The starting design was an antibody Fv against pyridinium-3,5-biscarboxylic acid mononucleotide sulfurtransferase from Clostridia, or possibly one domain of it.

Target: MVEKAEQFLMDLGFRQLRVRHHDEIARIEVAPEDRAKFFDLELMDKVGKEFKSIGFKYVTLDIIGYRTGSMNEVLSEKEKTI

Starting design: VH: QVQLVQSGAEVKKPGASVKVSCKASGYTFTSSLMNWMRQAPGQGLEWMGWINLLLGKPTYADKFQGRVTFTLDTSISTAYMELSRLRSDDTAVYYCARPGWTSSGEYNSYWGQGTLVTVSS VL: DVVMTQSPLSLPVTLGQPASISCRSSQSVLAFNGKNFLHWYLQKPGQSPQLLIYLASNRASGVPDRFSGSGSGTDFTLKISRVEAEDVGVYYCMQILHIPPTFGQGTKLEIK

Predicted structure:
């Protein structure tokens, strides 16, 4: 499911991407600069239709996108709590 | 399966424009990108950009921005590349190419036969 | 732009012998989904390029199993276990992670 969904997005021109599987939910992560490409209703509809045909019940976009600094945020939180 | 047939060779003078067609035959024309590449004589391959076949939206390499236009005519399954203000160093074979998946989930890339564009003064 | 560097640029090989082509990128082509966005193409004399290997290690449809790809990040290798006459041509690596996609210089494989 995830691999097929990622291949579909790659074929639409997305490169830095990840699809996370949370039960019935697909969470799409793209590079922050690529998020604006999803502000196209025709694209949103086509992606939603394809992901549902793959087997996801809900299709979502991570509005923050993928961040290389997410590891740094995790370390910072550990420093505060530990 | 998918075949890409390009328009014939062209000879142009500097300053002119050229429009290369790429007609797809076979099946599903959507859900993919049409890439445009070129290859100068005796040299390697250079990406010019792509057009999203679903949305009709082009992306151009910076080098060609302002000189190249990609368009589609979906009624005849044809993509077009137009390059303007031609220079002698635009002499190359121009290719269209797109990905495709087999029913067994195998991936491939389909290329047109190439279109030689010669720019000479 | 990401520079793709191939070696060797010329590869004379005896029929039936193995061949190996290296490709190095100036930036990592490993996406955060764990895929290496690196393809290998063969351009036979007088022909359009044809896909051999996609995403570093997967053979394209119809490609014989004597072709294999390996590597990750910045260093990639195409191997031919036993060279046949039909393998003559120019081999290109291409990265597609970074815009613009870029090609290596090509490796010309010839039969000695």
């Amino acid at each position: 499911m995830v691999e097929k969904a990622e291949q579909f997005l790659m074929d639409l021109g997305f490169r830095q991407l990840r699809v996370r599987h949370h039960d019935e939910i697909a969470r799409i992560e793209v590079a922050p600069e690529d998020r604006a490409k999803f502000f196209d209703l025709e694209l949103m509809d086509k992606v939603g239709k394809e992901f549902k045909s793959i087997g996801f019940k809900y299709v979502t976009l991570d509005i923050i996108g993928y961040r290389t600094g997410s590891m740094n945020e995790v370390l910072s939180e550990k420093e505060k709590t530990i | 399966q998918v075949q890409l047939v390009q328009s014939g060779a062209e000879v142009k003078k500097p300053g002119a424009s050229v429009k290369v067609s790429c007609k797809a035959s076979g099946y599903t024309f959507t859900s993919s990108l049409m890439n445009w590449m070129r290859q100068a004589p005796g040299q390697g391959l250079e990406w010019m950009g792509w057009i999203n076949l679903l949305l009709g939206k082009p992306t151009y390499a910076d080098k060609f921005q302002g000189r190249v236009t990609f368009t589609l005519d979906t009624s005849i399954s044809t993509a077009y590349m137009e390059l303007s203000r031609l220079r002698s160093d635009d002499t190359a074979v121009y290719y269209c190419a797109r990905p495709g998946w087999t029913s067994s989930g195998e991936y491939n890339s389909y290329w047109g036969q190439g279109t030689l564009v010669t720019v000479s003064s | 732009d990401v520079v793709m560097t191939q070696s060797p640029l010329s590869l004379p090989v005896t029929l039936g012998q193995p061949a190996s082509i290296s490709c190095r990128s100036s930036q990592s082509v490993l996406a955060f989904n764990g895929k290496n966005f690196l393809h290998w193409y063969l351009q036979k004399p007088g022909q359009s390029p044809q896909l051999l290997i996609y995403l570093a290690s997967n053979r394209a449809s119809g490609v014989p199993d004597r072709f294999s790809g390996s590597g990750s990040g910045t260093d990639f290798t195409l191997k031919i276990s036993r060279v046949e006459a039909e393998d003559v041509g120019v081999y290109y690596c291409m990265q597609i992670l970074h815009i613009p996609p870029t090609f290596g210089q090509g490796t010309k494989l010839e039969i000695k």

Binder residues are marked HC (heavy chain) or LC (light chain) and numbered sequentially along each chain; unmarked residues are the target's. The heavy chain lay over the target helix carrying Q7, D11 and L12, with CDR-H2 reaching across to E42 and K46. The light chain covered E3, E6, M10 and the stretch from R15 to R18. All structures and changes in binding described here came from computation, not experiment. Each trial was made on, and compared with, the best design so far, called the baseline.

Trial 1, HC N52→V, replaced a CDR-H2 asparagine that only grazed L12. It scored above the starting design and became the baseline. The valine and HC L54 both settled against L12, and HC L55 reached K46, although HC L33 left L12 and G13 and HC W101 lost its hydrogen bond to D11. A nonpolar neighbor probably suited the target's leucine better than an amide did.

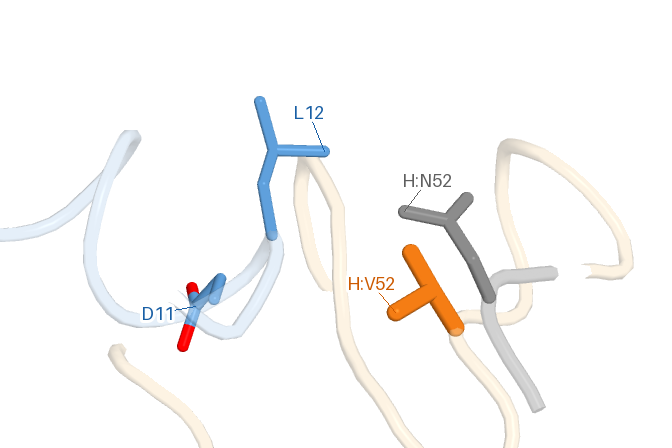
HC N52→V beside D11 and L12, with the old side chain gray, the new one orange and target residues blue. Here and below, any dashes link polar atoms that lie close in one sampled model; the text follows the consensus of the predictions, so the two can differ.

In trial 2, HC L55→K put a charge where leucine had rested on E42, L43 and K46. The variant scored below the baseline. Lysine formed salt bridges with D40 and E42 but gave up L43 and K46, while HC K57 lost its own bridge to D40. The new ion pairs apparently did not repay those losses.

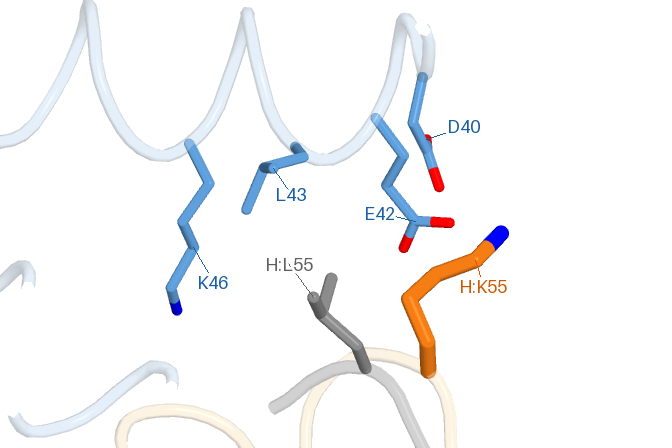
HC L55→K with D40, E42, L43 and K46.

HC S31, in CDR-H1, lay against F8, and trial 3 tested HC S31→R. It scored about level with the baseline and was not kept. Arginine retained F8 and added salt bridges to D11 and E50. Such bridges may yield little once charged groups shed water and a long side chain is held still.

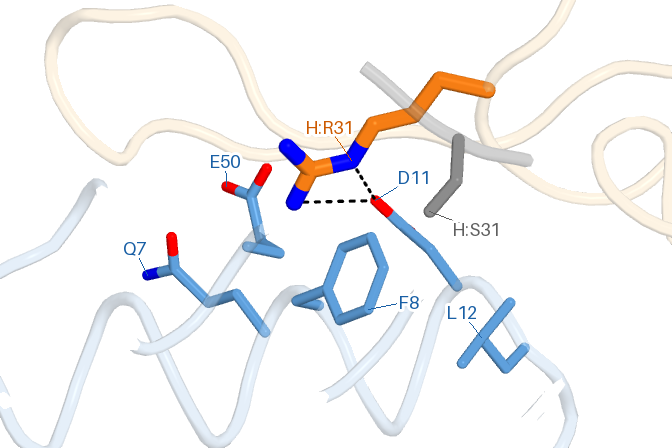
HC S31→R near F8, D11 and E50.

Trial 4 made HC P99→F in CDR-H3, where proline had no lasting contact with the target. This mutation scored above the baseline and was carried forward. Phenylalanine only brushed D11, but HC L33 now sat against D11 and G13, and HC W101 gained a backbone hydrogen bond to D11. The benefit was probably indirect, through the seating of nearby loops.

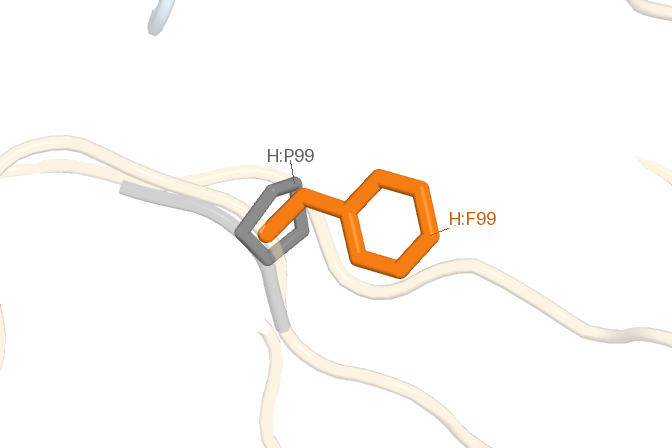
HC P99→F, with no target residue close enough to draw.

LC F37→D, in trial 5, exchanged a CDR-L1 ring lying on M10 and R15 for a short acid. The result scored far below the baseline. Aspartate found no steady partner, HC W101 stopped packing against M10 and D11, and the bridge from HC K57 to D40 disappeared. The ring likely both covered the target and supported the tryptophan.

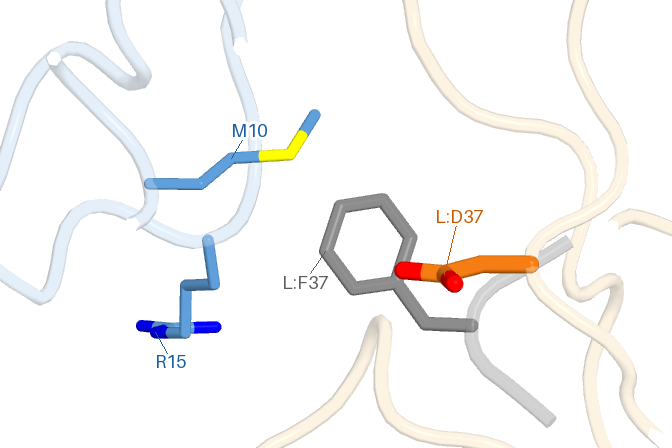
LC F37→D with M10 and R15.

Trial 6 tried HC S31→K, at a serine that now only skimmed F8 and D11. It scored much the same as the baseline, so serine stayed. Lysine made just a glancing contact with D11. As with arginine, a positive charge here seemed to offer little.

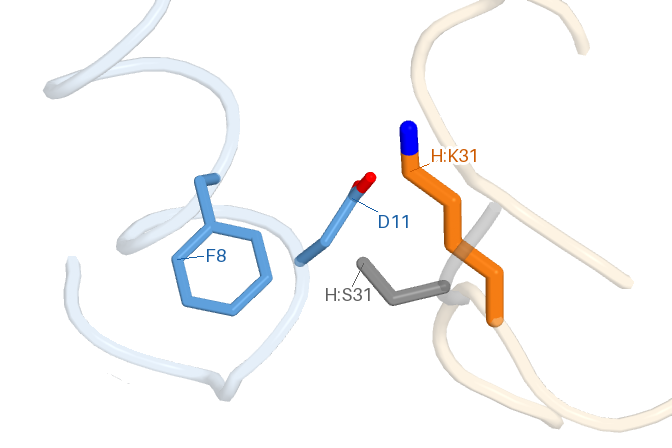
HC S31→K beside F8 and D11.

In trial 7, LC L97→Y enlarged a CDR-L3 residue resting on R15 and Q16. It scored far below the baseline. Tyrosine kept both partners, but LC F32 lost its backbone hydrogen bond to Q16, and the heavy chain lost some packing on D11 and K46. The larger ring may have shifted the whole Fv.

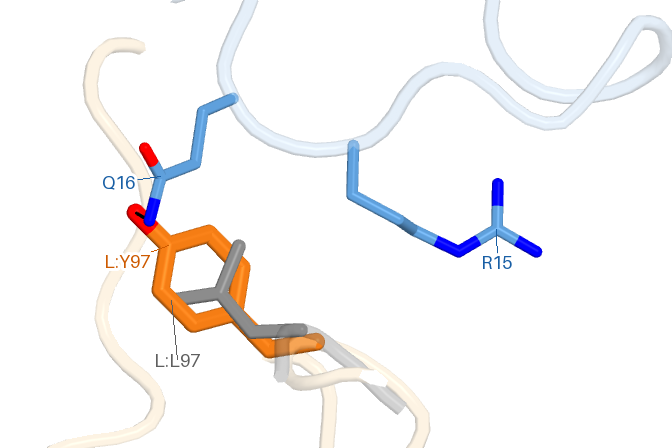
LC L97→Y with R15 and Q16.

Next door, LC I96 was only in marginal contact with R15, and trial 8 made LC I96→P. The proline variant scored below the baseline. It gained a backbone hydrogen bond to R15, so the contacts did not explain the decline.

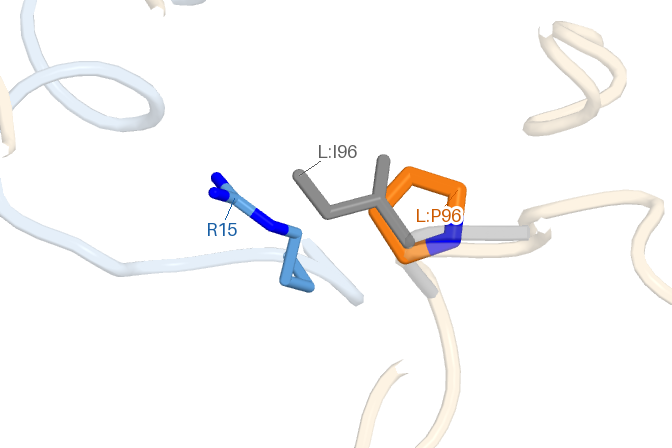
LC I96→P next to R15.

Trial 9, HC S32→G, removed a CDR-H1 side chain at a position that scarcely reached D11. Scoring above the baseline, this variant took its place. Glycine's contact with D11 was just as faint, but LC L97 gained a backbone hydrogen bond to R15. Extra room or backbone freedom may have let the Fv settle differently.

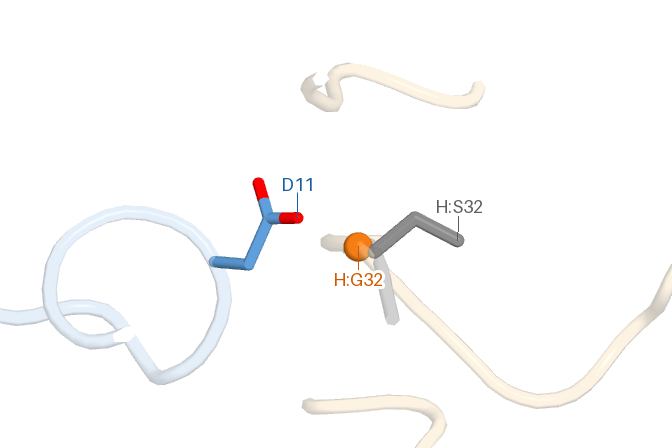
HC S32→G next to D11.

Trial 10 repeated HC L55→K on the updated baseline, where leucine still covered E42, L43 and K46. Again it scored below. Lysine paired with D40 and E42, and this time HC K57 kept its bridge, which pointed to lost leucine packing as the likely cost in both trials.

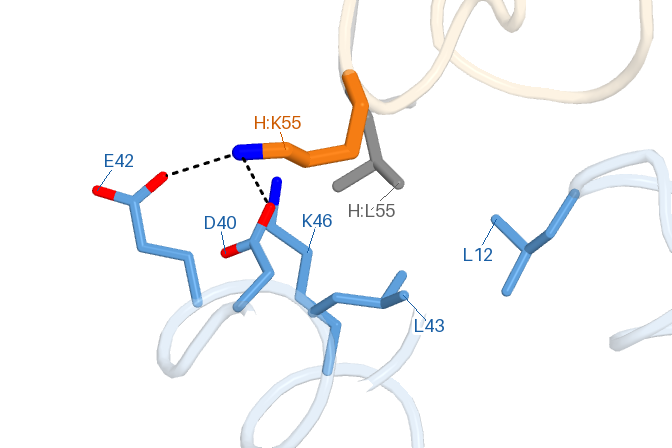
HC L55→K among L12, D40, E42, L43 and K46.

LC F32→M, in trial 11, altered a CDR-L1 residue that leaned on L17 and Y66 and made a backbone hydrogen bond to Q16. It scored roughly even with the baseline, which was retained. Methionine preserved those contacts, added packing on Q16, R18 and V30, and made a backbone hydrogen bond to R18. Its flexibility may have offset the wider reach.

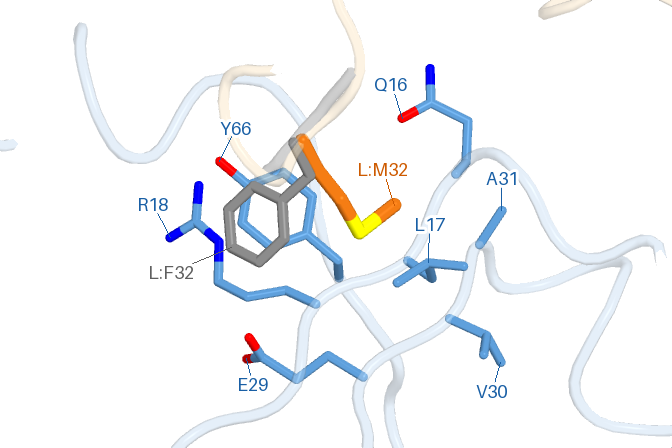
LC F32→M with Q16, L17, R18, V30 and Y66.

Trial 12 returned to the valine against L12 with HC V52→H. This scored far below the baseline. Histidine still touched L12 and hydrogen-bonded to its backbone, but HC L54 came away from that residue. Taken with the original asparagine, this suggested a site suited to a compact, nonpolar side chain.

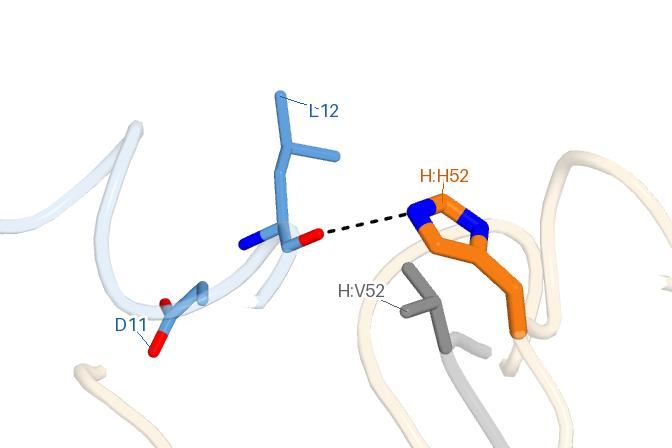
HC V52→H beside D11 and L12.

In trial 13, LC L97→E replaced the leucine that lay on R15 and Q16 and had a backbone hydrogen bond to R15. Glutamate scored below the baseline. It touched both residues and hydrogen-bonded to Q16, but formed no salt bridge with R15, whose backbone bond passed to LC I96. Given the tyrosine result, both leucine's size and its nonpolar character probably mattered.

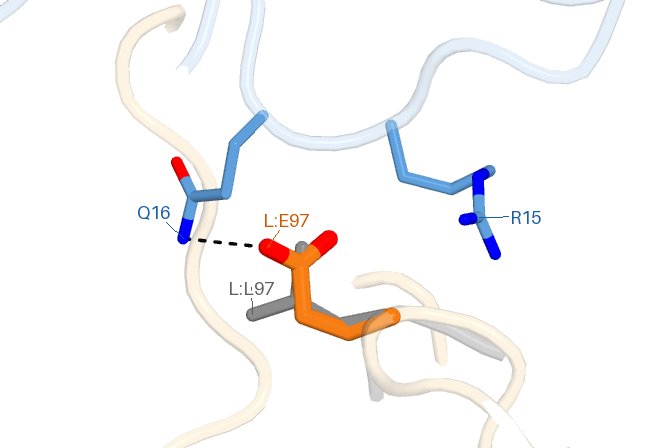
LC L97→E with R15 and Q16.

HC L33→A, in trial 14, shortened the CDR-H1 side chain covering D11 and G13. The design scored far below the baseline. Alanine hardly reached D11, and LC I99 lost its packing on R15. The truncation likely left a gap over G13, which has no side chain to fill it.

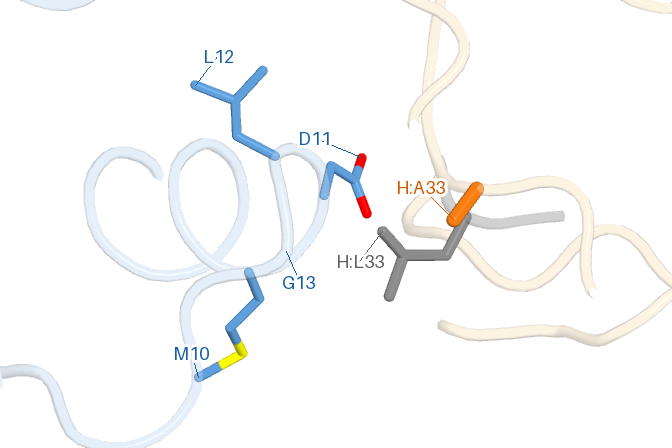
HC L33→A facing M10, D11, L12 and G13.

Trial 15 enlarged the same leucine over D11 and G13, with HC L33→W. It too scored far below the baseline. Tryptophan met M10, D11 and R15 but left G13, as did HC W50, and HC W101 lost its packing on D11. The space appeared to fit a medium-sized side chain.

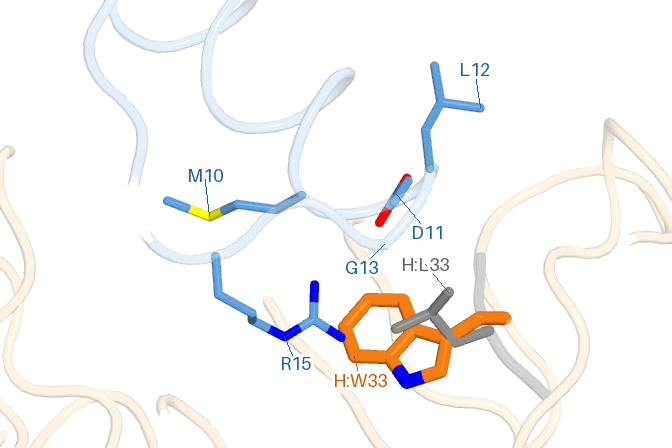
HC L33→W facing M10, D11, G13 and R15.

HC W101, in CDR-H3, spanned Q7, M10 and D11 and made a backbone hydrogen bond to D11. Trial 16 introduced HC W101→T, which scored below the baseline. Threonine kept that bond and added another to D11, but lost the packing. The added bond apparently could not replace a broad ring along the helix.

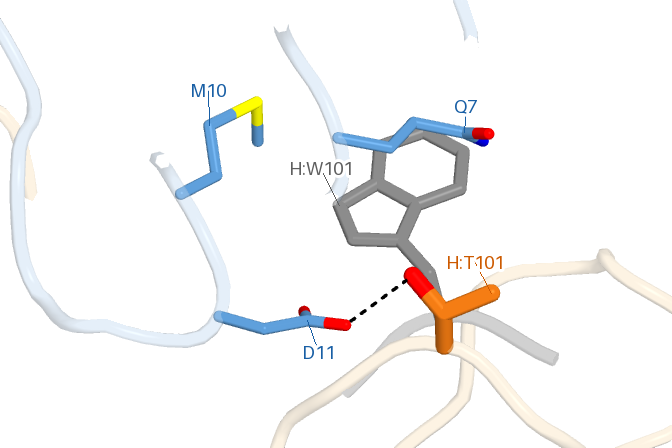
HC W101→T with Q7, M10 and D11.

Trial 17, HC W101→R, replaced the same ring on Q7, M10 and D11 with a long, basic side chain. This variant scored far below the baseline. Arginine merely grazed E3, keeping neither the packing nor the bond to D11, which may be why the penalty was larger than for threonine.

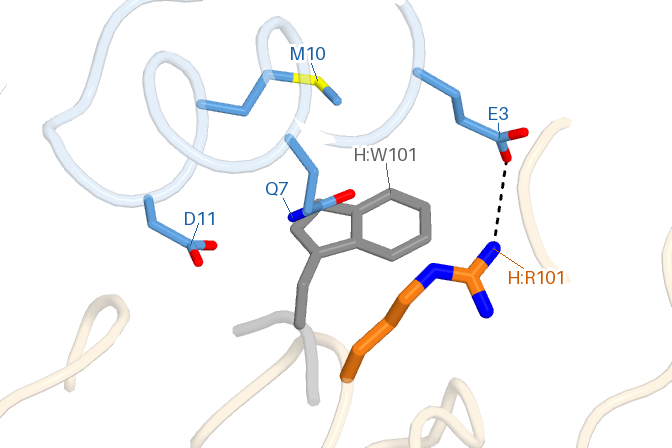
HC W101→R with E3, Q7, M10 and D11.

In trial 18, LC F37→E placed a longer acid where phenylalanine covered M10 and R15. Like aspartate, it scored far below the baseline. Glutamate did form a salt bridge with R15, but HC W101 lost M10 and its backbone bond to D11. Both acids disturbed the tryptophan, consistent with the two rings working together around M10.

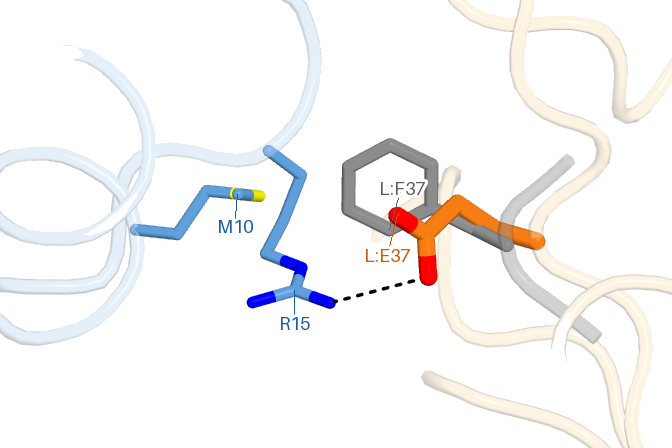
LC F37→E with M10 and R15.

The best design overall was the trial 9 variant, carrying HC S32→G/N52→V/P99→F and an unchanged light chain. It scored far above the start, and its interface was predicted with confidence.

Final design: VH: QVQLVQSGAEVKKPGASVKVSCKASGYTFTSGLMNWMRQAPGQGLEWMGWIVLLLGKPTYADKFQGRVTFTLDTSISTAYMELSRLRSDDTAVYYCARFGWTSSGEYNSYWGQGTLVTVSS VL: DVVMTQSPLSLPVTLGQPASISCRSSQSVLAFNGKNFLHWYLQKPGQSPQLLIYLASNRASGVPDRFSGSGSGTDFTLKISRVEAEDVGVYYCMQILHIPPTFGQGTKLEIK

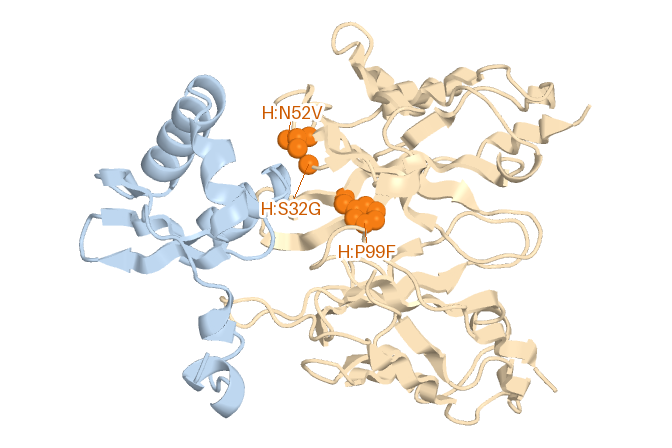
The final complex, with the target pale blue, the binder pale orange and side chains that differ from the start as orange spheres.

Against this target, the predictions favored well-fitted nonpolar contact. They preferred aromatic rings at HC 101 and LC 37 around M10, and leucines at HC 33 over D11 and G13, at HC 55 along E42, L43 and K46, and at LC 97 against R15 and Q16. A compact valine at HC 52 suited L12, while LC 32 accepted phenylalanine or methionine. Glycine at HC 32, phenylalanine at HC 99 and isoleucine at LC 96 were preferred despite little direct contact.

The predictions disfavored trading that packing for charge, even when a salt bridge formed, and gave no clear reward for a basic residue at HC 31. They also argued against shrinking HC 33, putting proline at LC 96, or placing bulkier rings at HC 33, HC 52 or LC 97.